Side-chain swaps in a nanobody against a transcriptional regulator

The target is a transcriptional regulator, or possibly one domain of it: MSIKPGSIVEMLELGPEPIDPKLALYYAPGTQHRVIGYDPVTWEVELINPDNGSEDPGDGVTFFPGEYKLIVE

The starting binder is a nanobody, numbered sequentially along its chain: EVQLVESGGGLVQPGGSLTLSCAASGSSISGYRMAWYRQAPGKKRELVAGIRTDGTANYMDSVKGRFTISRDNAKNSVYLQMNSLRAEDTAVYYCTAGTRYLSPATGKGYWGQGTLVTVSS

Predicted starting complex, target first:
Amino acid sequence: MSIKPGSIVEMLELGPEPIDPKLALYYAPGTQHRVIGYDPVTWEVELINPDNGSEDPGDGVTFFPGEYKLIVE
Amino acid sequence: EVQLVESGGGLVQPGGSLTLSCAASGSSISGYRMAWYRQAPGKKRELVAGIRTDGTANYMDSVKGRFTISRDNAKNSVYLQMNSLRAEDTAVYYCTAGTRYLSPATGKGYWGQGTLVTVSS
């Protein structure tokens, strides 16, 4: 499996890590999002934060294993 | 905002053990994912171990089975138990705190000043 910037993931149920309620709606289960960052050690993905629209690393929102599934490599 | 102070580093022989401690102040760590990064001279900083708010831990491959990260939210502290130490583990170790919005992997979040671990005969 090869997740990288540009990959597409589909959201699953979010775990317990805190998230802004408006962002939780934006990332609701079943929605699809383009990856802007990925950590192969933790399998964490970074998705665009709609509040800033930036694709720069570190400007996005982090999601954890079990909160997403890969759709397009 | 949280301040992080590492301790427990030192000189140890190969095969030895050390426990690193990270004391947090300013805010409770209960809402933060915590991690240890390390940086050896001339090398890129790398994630060693992380622990999420629910206690789920992840490790880089080369330390699995040797290192254990833990958190104690009541003491506002994080620990890294390092066993079977090798020369390649020599580095400055940093405690970090992050959120979904502030990732230490990109240099954001909260960082301690580091504690030096030297593994040498």

Every structure and outcome here is a computed prediction, with no laboratory measurement behind it.

The first design puts methionine in place of Ser103, which lies in the binder's CDR3 loop and only grazes the target's Thr62. Predicted binding is essentially unchanged. Methionine reaches the target's Glu46, Gly58, Gly60 and Thr62, but the added contact brings no evident benefit. The starting sequence remains the working design, the best so far and the basis for further swaps.

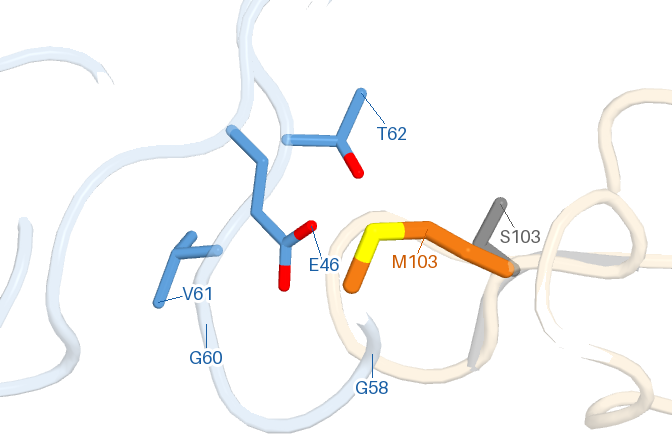
Methionine in place of Ser103 near target Glu46, Gly58 and Thr62, with the old side chain gray, the new one orange and target residues blue. Throughout, dashed lines are the polar contacts of just the one model drawn; a bond that most other predictions lack is treated as absent in the text.

The next design has serine in place of Arg100 and arginine in place of Lys108, both in CDR3. Arg100 forms a salt bridge with the target's Glu67, hydrogen-bonds to the backbone of Glu17, Pro18 and Thr62, and lies against Ile19, Val61 and Phe64. Lys108 touches the target's Gly58 and pairs with Asp59. The result is a far poorer predicted binder, with no reliable placement on the target. Serine's short reach is a likely cause, although the two swaps cannot be separated.

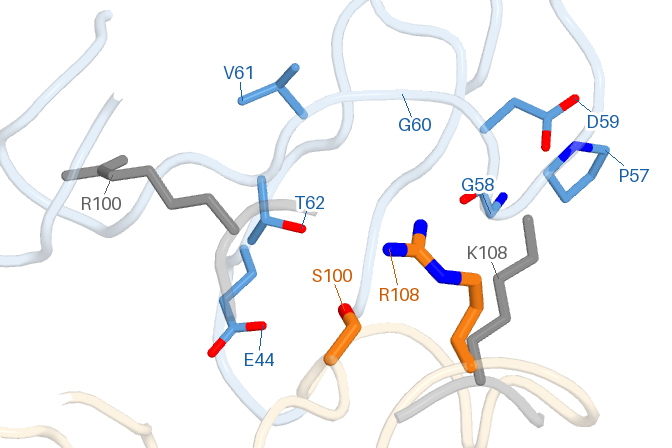
Serine in place of Arg100 and arginine in place of Lys108, overlaid on the earlier pose near target Asp59, Val61 and Thr62.

Also in CDR3, tryptophan is tried in place of Thr106, which rests on the target's Pro57 and Gly58. The swap is predicted to boost binding and joins the working design. Tryptophan still touches Gly58, spreads across the target's strand residues Gly37 to Asp39 and Glu44 to Glu46, and hydrogen-bonds to Thr62. Its broad ring probably covers surface that threonine cannot reach. Elsewhere, the binder's Arg52 gains a salt bridge to the target's Glu67.

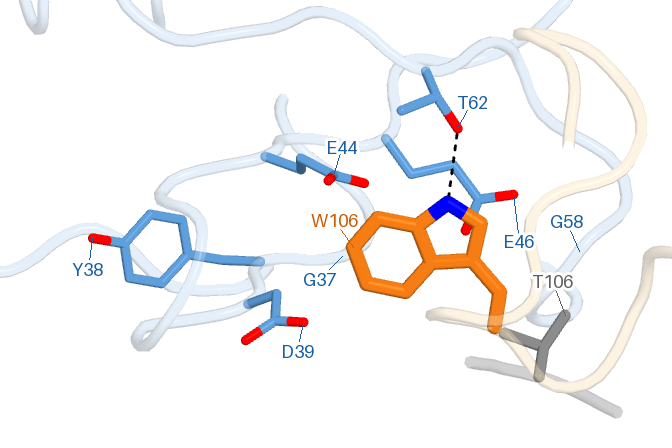
Tryptophan in place of Thr106, with target Tyr38, Glu44, Glu46 and Thr62.

Lysine in place of Arg52, in CDR2, comes together with tyrosine in place of Arg100. Arg52 pairs with the target's Glu17 and Glu67 and touches Phe64 and Pro65, beside the network held by Arg100. This design underperforms badly in silico. Lys52 keeps only the bridge to Glu67, while Tyr100 preserves much of the packing but offers Glu67 a neutral hydrogen bond. Weaker charge pairing with this acidic patch may explain the loss.

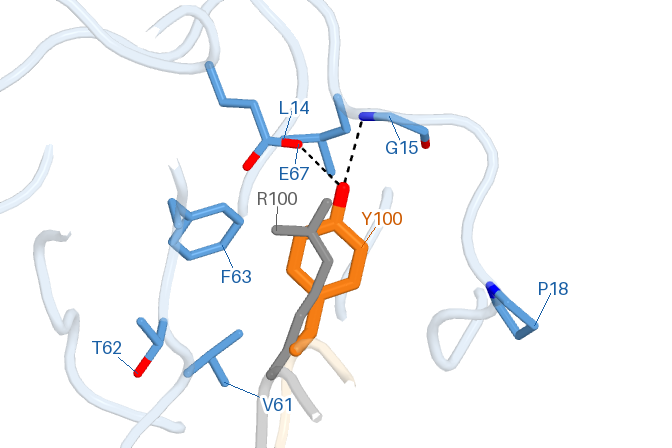
Tyrosine in place of Arg100, with target Gly15, Thr62 and Glu67.

Another design places leucine at the position of Trp106, whose ring lies across the target's strands. It is predicted to bind much more weakly. Leucine touches only the target's Pro57 and Gly58, as threonine did. Hydrophobicity alone therefore seems insufficient without the reach and hydrogen-bond donor of the indole ring.

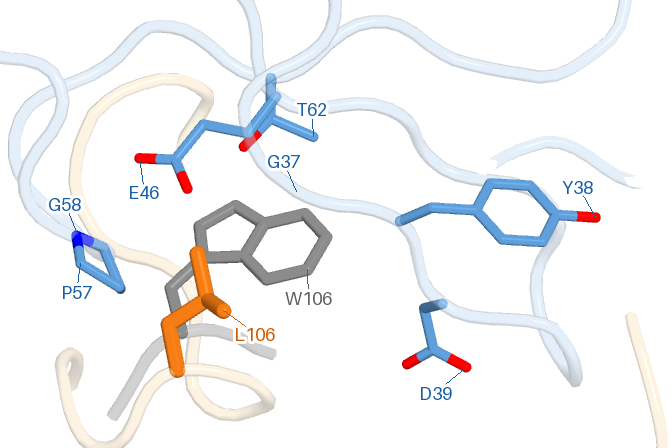
Leucine in place of Trp106, with target Tyr38, Pro57 and Gly58.

Histidine in place of Arg33, in CDR1, is combined with serine in place of Arg52. Both arginines lean on the target's Phe64, with Arg33 bridging to Glu44 and Arg52 to Glu17 and Glu67. The pair is expected to hurt. His33 rests against the target's Glu17, and Ser52 merely brushes Pro16 and Glu17. The loss of salt bridges at both positions is the probable cost.

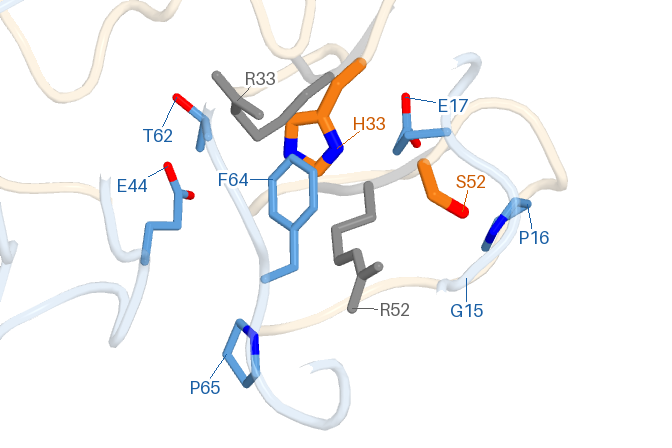
Histidine in place of Arg33 and serine in place of Arg52, with target Glu17, Glu44 and Phe64.

Next come isoleucine in place of Thr53 in CDR2 and lysine in place of Tyr101 in CDR3. Thr53 touches the target's Glu17, while Tyr101 lies against Ile19, Leu23 and Val61 and hydrogen-bonds to the backbone of Asp20. This is a better predicted binder, and both swaps join Trp106 in the working design. Ile53 still touches Glu17, and Lys101 trades the aromatic contacts for a salt bridge with Asp20. The new charge pair is a plausible reason, but neither swap is tested alone.

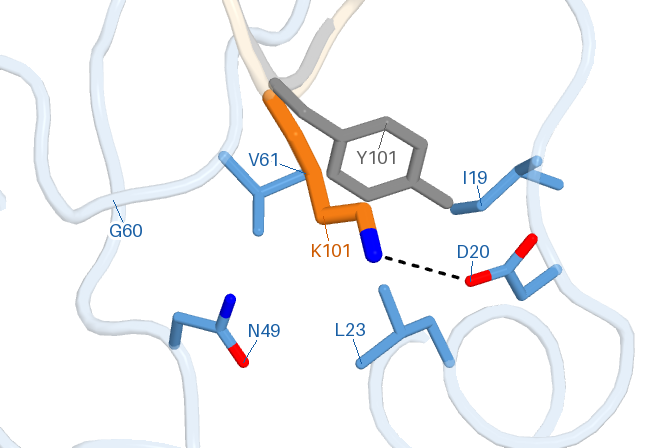
Lysine in place of Tyr101, with target Ile19, Asp20 and Leu23.

Arginine then goes in place of Ile53, which sits against the target's Glu17. Predicted binding is sharply diminished. Arg53 touches the target's Glu17 and Pro18 without forming a salt bridge, so a nearby acid does not guarantee a charge pair. The binder's Lys108 also loses a hydrogen bond to the target backbone, but the contacts do not readily explain so large a drop.

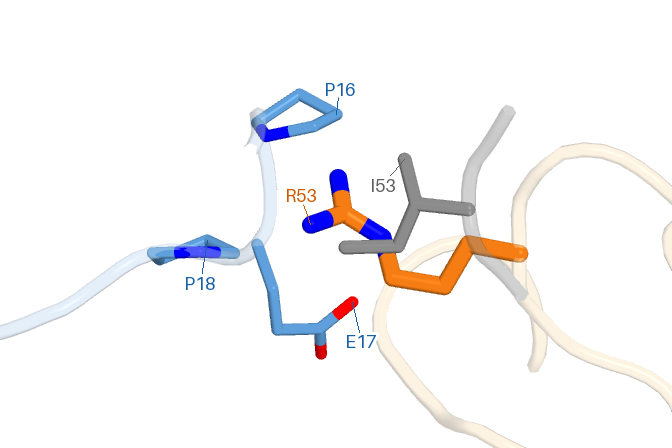
Arginine in place of Ile53, with target Pro16, Glu17 and Pro18.

The following design has lysines in place of both Arg33 and Arg52, the partners of the target's Glu44, Glu17 and Glu67. It underperforms the working design in silico. Lys33 keeps the bridge to Glu44, whereas Lys52 touches the target's Glu17 and Phe64 with neither of its former bridges. Charge is conserved, which suggests that arginine's longer reach and branched tip matter.

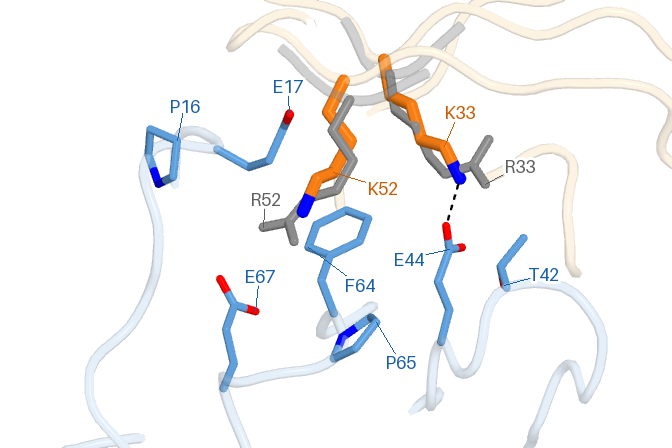
Lysines in place of Arg33 and Arg52, with target Glu17, Glu44, Phe64 and Glu67.

Phenylalanine in place of Asp54 accompanies lysine in place of Arg100. Asp54, in CDR2, hardly reaches the target's Pro16, while Arg100 now pairs with both Glu17 and Glu67 besides bonding to the target backbone. The swaps are expected to hurt severely, and no dependable bound structure emerges. Lysine probably cannot reproduce arginine's array of hydrogen bonds, though the phenylalanine may contribute.

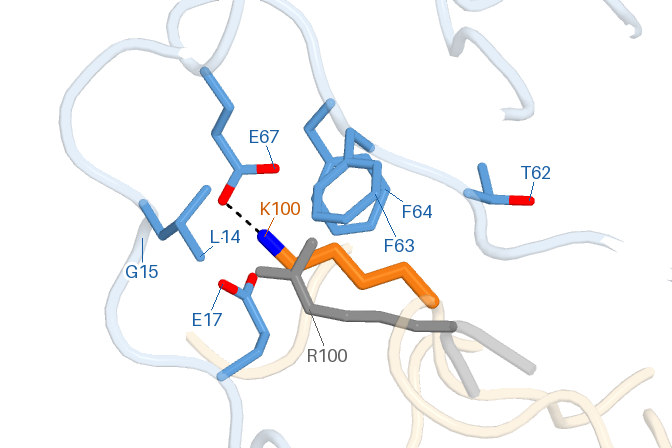
Lysine in place of Arg100, with target Glu17, Thr62 and Glu67.

Serine in place of Asp54 is paired with leucine in place of Lys108. Asp54 skims the target's Pro16, and Lys108 bonds to the backbone of Pro57, touches Gly58 and bridges to Asp59. This design is predicted to bind far more weakly. Ser54 stays at the margin, and Leu108 retains only the Gly58 contact. The binder's Lys101 also loses its salt bridge, and Trp106 some packing. Removing a positive charge beside the target's Asp59 is the likelier cause, although it is not isolated.

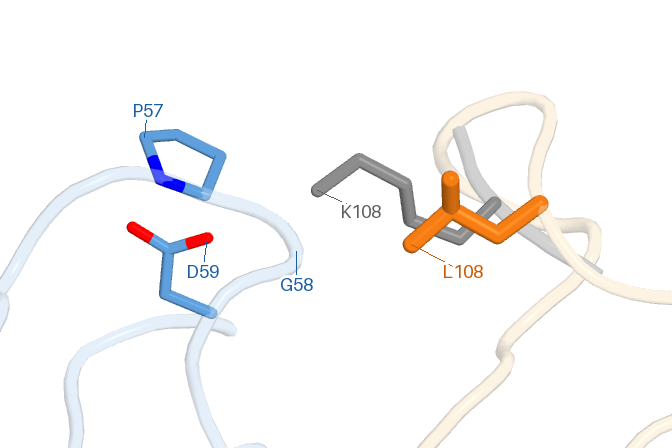
Leucine in place of Lys108, with target Pro57, Gly58 and Asp59.

Within CDR3, histidine is put in place of Arg100 and asparagine in place of Ala105. Arg100 spans the target from Glu17 to Thr62 and Glu67, whereas Ala105 has only glancing contact with Asp39 and Glu44. A much poorer predicted binder results, its position too uncertain to assign contacts. Histidine, shorter and mostly neutral, may be unable to span the site, and the asparagine's effect is unknown.

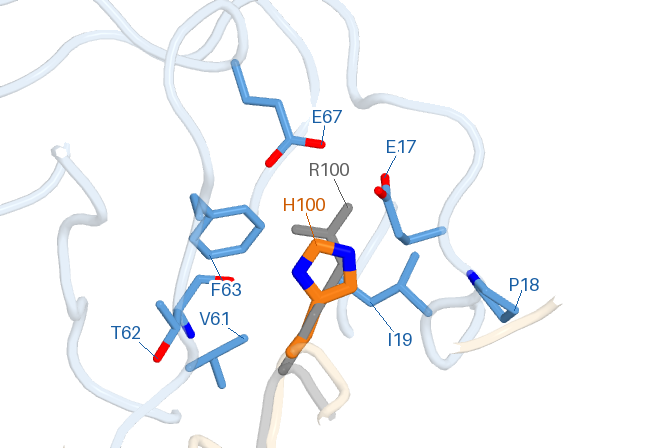
Histidine in place of Arg100, with target Glu17, Pro18, Thr62 and Glu67.

Threonine in place of Arg100 is a single swap at that same cluster of target acids and backbone groups. It is predicted to diminish binding greatly, and again the complex cannot be modelled with confidence. This time the loss belongs to position 100 alone, presumably because a small neutral side chain cannot supply arginine's salt bridges and far-reaching hydrogen bonds.

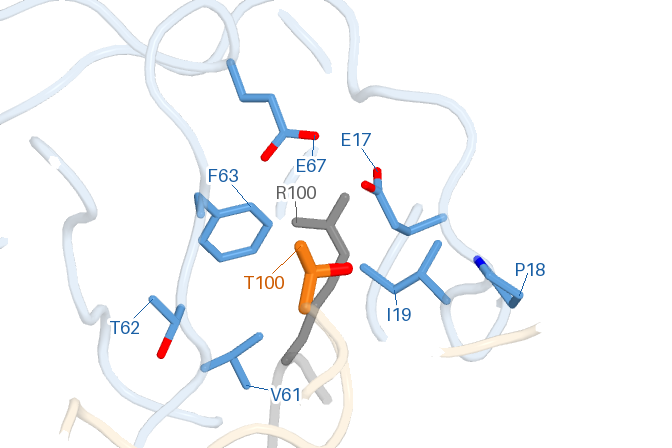
Threonine in place of Arg100, with target Glu17, Ile19, Thr62 and Glu67.

Another design has tyrosine in place of Lys101 and lysine in place of Ser103. Lys101 pairs with the target's Asp20, and Ser103 lightly brushes Glu44 and Thr62. The combination is expected to hurt. Tyr101 regains contact with the target's Leu23 and Val61, and Lys103 bridges to Glu46 and bonds to the backbone of Gly58 and Gly60. However, the Asp20 bridge is gone and Trp106 loses the target's Gly37 and Tyr38, which may outweigh those gains.

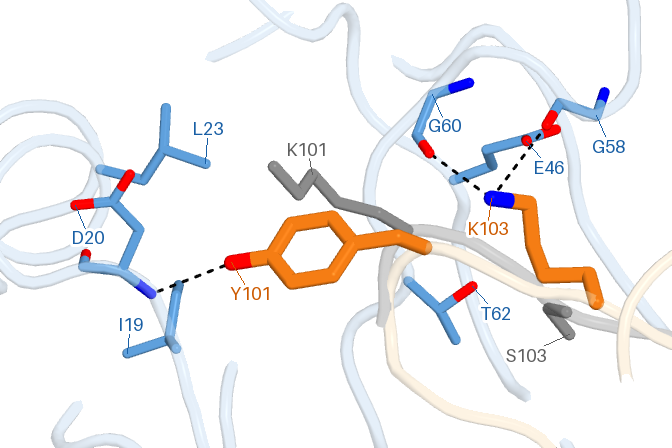
Tyrosine in place of Lys101 and lysine in place of Ser103, with target Asp20, Leu23 and Glu46.

Threonine returns in place of Trp106, which covers the target's strands and bonds to Thr62. In silico, the design underperforms by a wide margin. Thr106 reaches only the target's Pro57 and Gly58, and the binder's Lys101 loses its bridge to Asp20. As with leucine, the lost strand coverage is the likely reason.

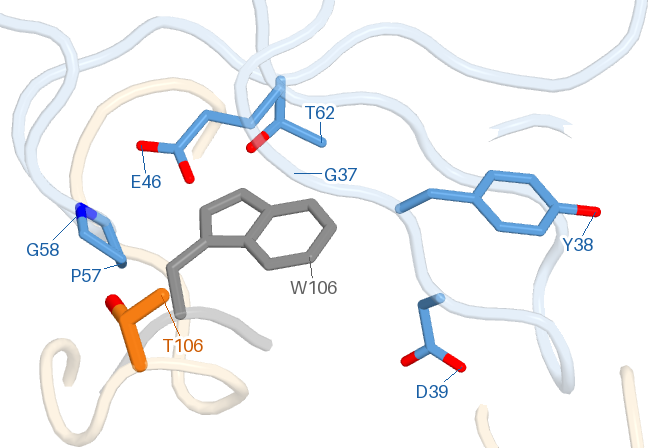
Threonine in place of Trp106, with target Tyr38, Glu46, Pro57 and Gly58.

Asparagine is tried in place of Arg100, the partner of the target's Glu17, Glu67 and nearby backbone. This is a far poorer predicted binder, with no trustworthy docked arrangement. An amide can donate hydrogen bonds, but that apparently does not make up for arginine's length and charge.

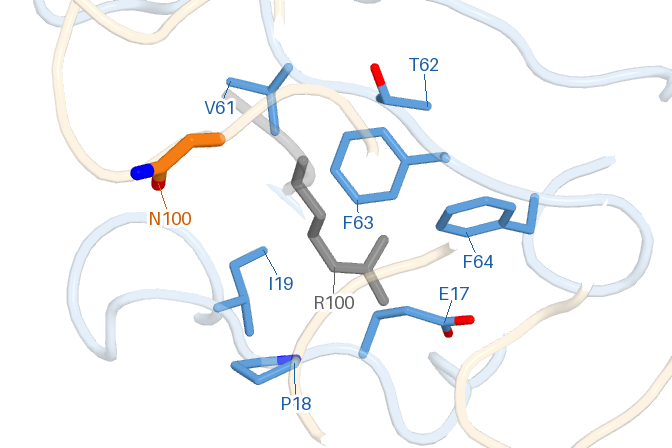
Asparagine in place of Arg100, overlaid on the earlier pose near target Glu17, Thr62 and Phe64.

Lysine in place of Arg52 is combined with tyrosine in place of Lys101. Arg52 bridges to the target's Glu17 and Glu67, and Lys101 to Asp20. The design is predicted to bind much more weakly. Lys52 finds no stable contact, and Tyr101 meets the target's Leu23, Val61 and Asp20 backbone without a charge pair. Losing salt bridges at two sites probably accounts for the result.

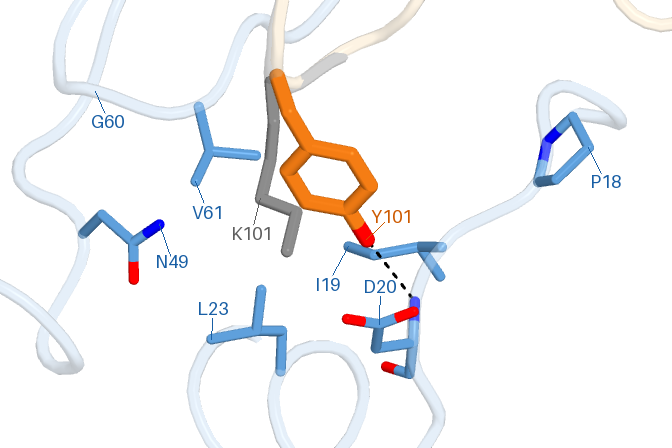
Tyrosine in place of Lys101, with target Asp20, Leu23 and Val61.

The best design overall carries isoleucine in place of Thr53, lysine in place of Tyr101 and tryptophan in place of Thr106. It is a far better predicted binder than the start, with a confidently modelled interface.

Its sequence is: EVQLVESGGGLVQPGGSLTLSCAASGSSISGYRMAWYRQAPGKKRELVAGIRIDGTANYMDSVKGRFTISRDNAKNSVYLQMNSLRAEDTAVYYCTAGTRKLSPAWGKGYWGQGTLVTVSS

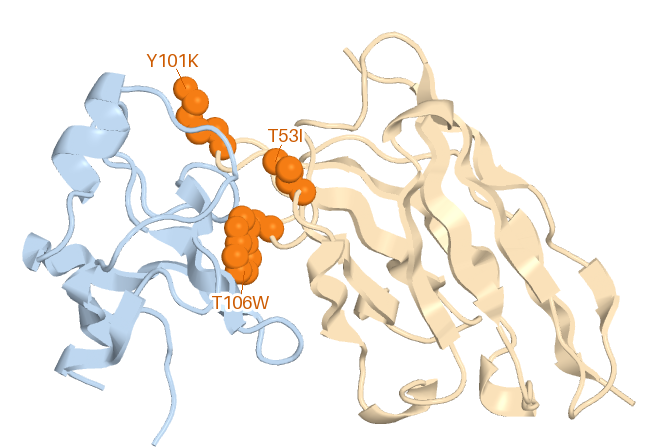
The whole final complex, with the target pale blue, the binder pale orange and the changed side chains Ile53, Lys101 and Trp106 as orange spheres.

Against this target, the predictions favor a binder with two anchors in CDR3. Arginine at 100 engages the target's Glu17, Glu67 and backbone, and tryptophan at 106 covers the strands around Tyr38 and Val45. Around them, the favored designs match positive side chains to target acids: Arg33 to Glu44, Arg52 to Glu17 and Glu67, Lys101 to Asp20 and Lys108 to Asp59, although the evidence for these comes from paired swaps. Isoleucine is accommodated at 53, and the binder's Leu47, Asn58 and Met60, never varied, rest on the target patch formed by Val41 and Thr42.

The predictions argue against replacing Arg100, shrinking Trp106 or treating lysine as equivalent to arginine. Nor do they reward extra charge or contact for its own sake: arginine at 53 fares much worse, methionine at 103 adds nothing evident, and lysine at 103 does not rescue a design with tyrosine at 101. Positive charge appears most useful where it forms a salt bridge while leaving both anchors undisturbed.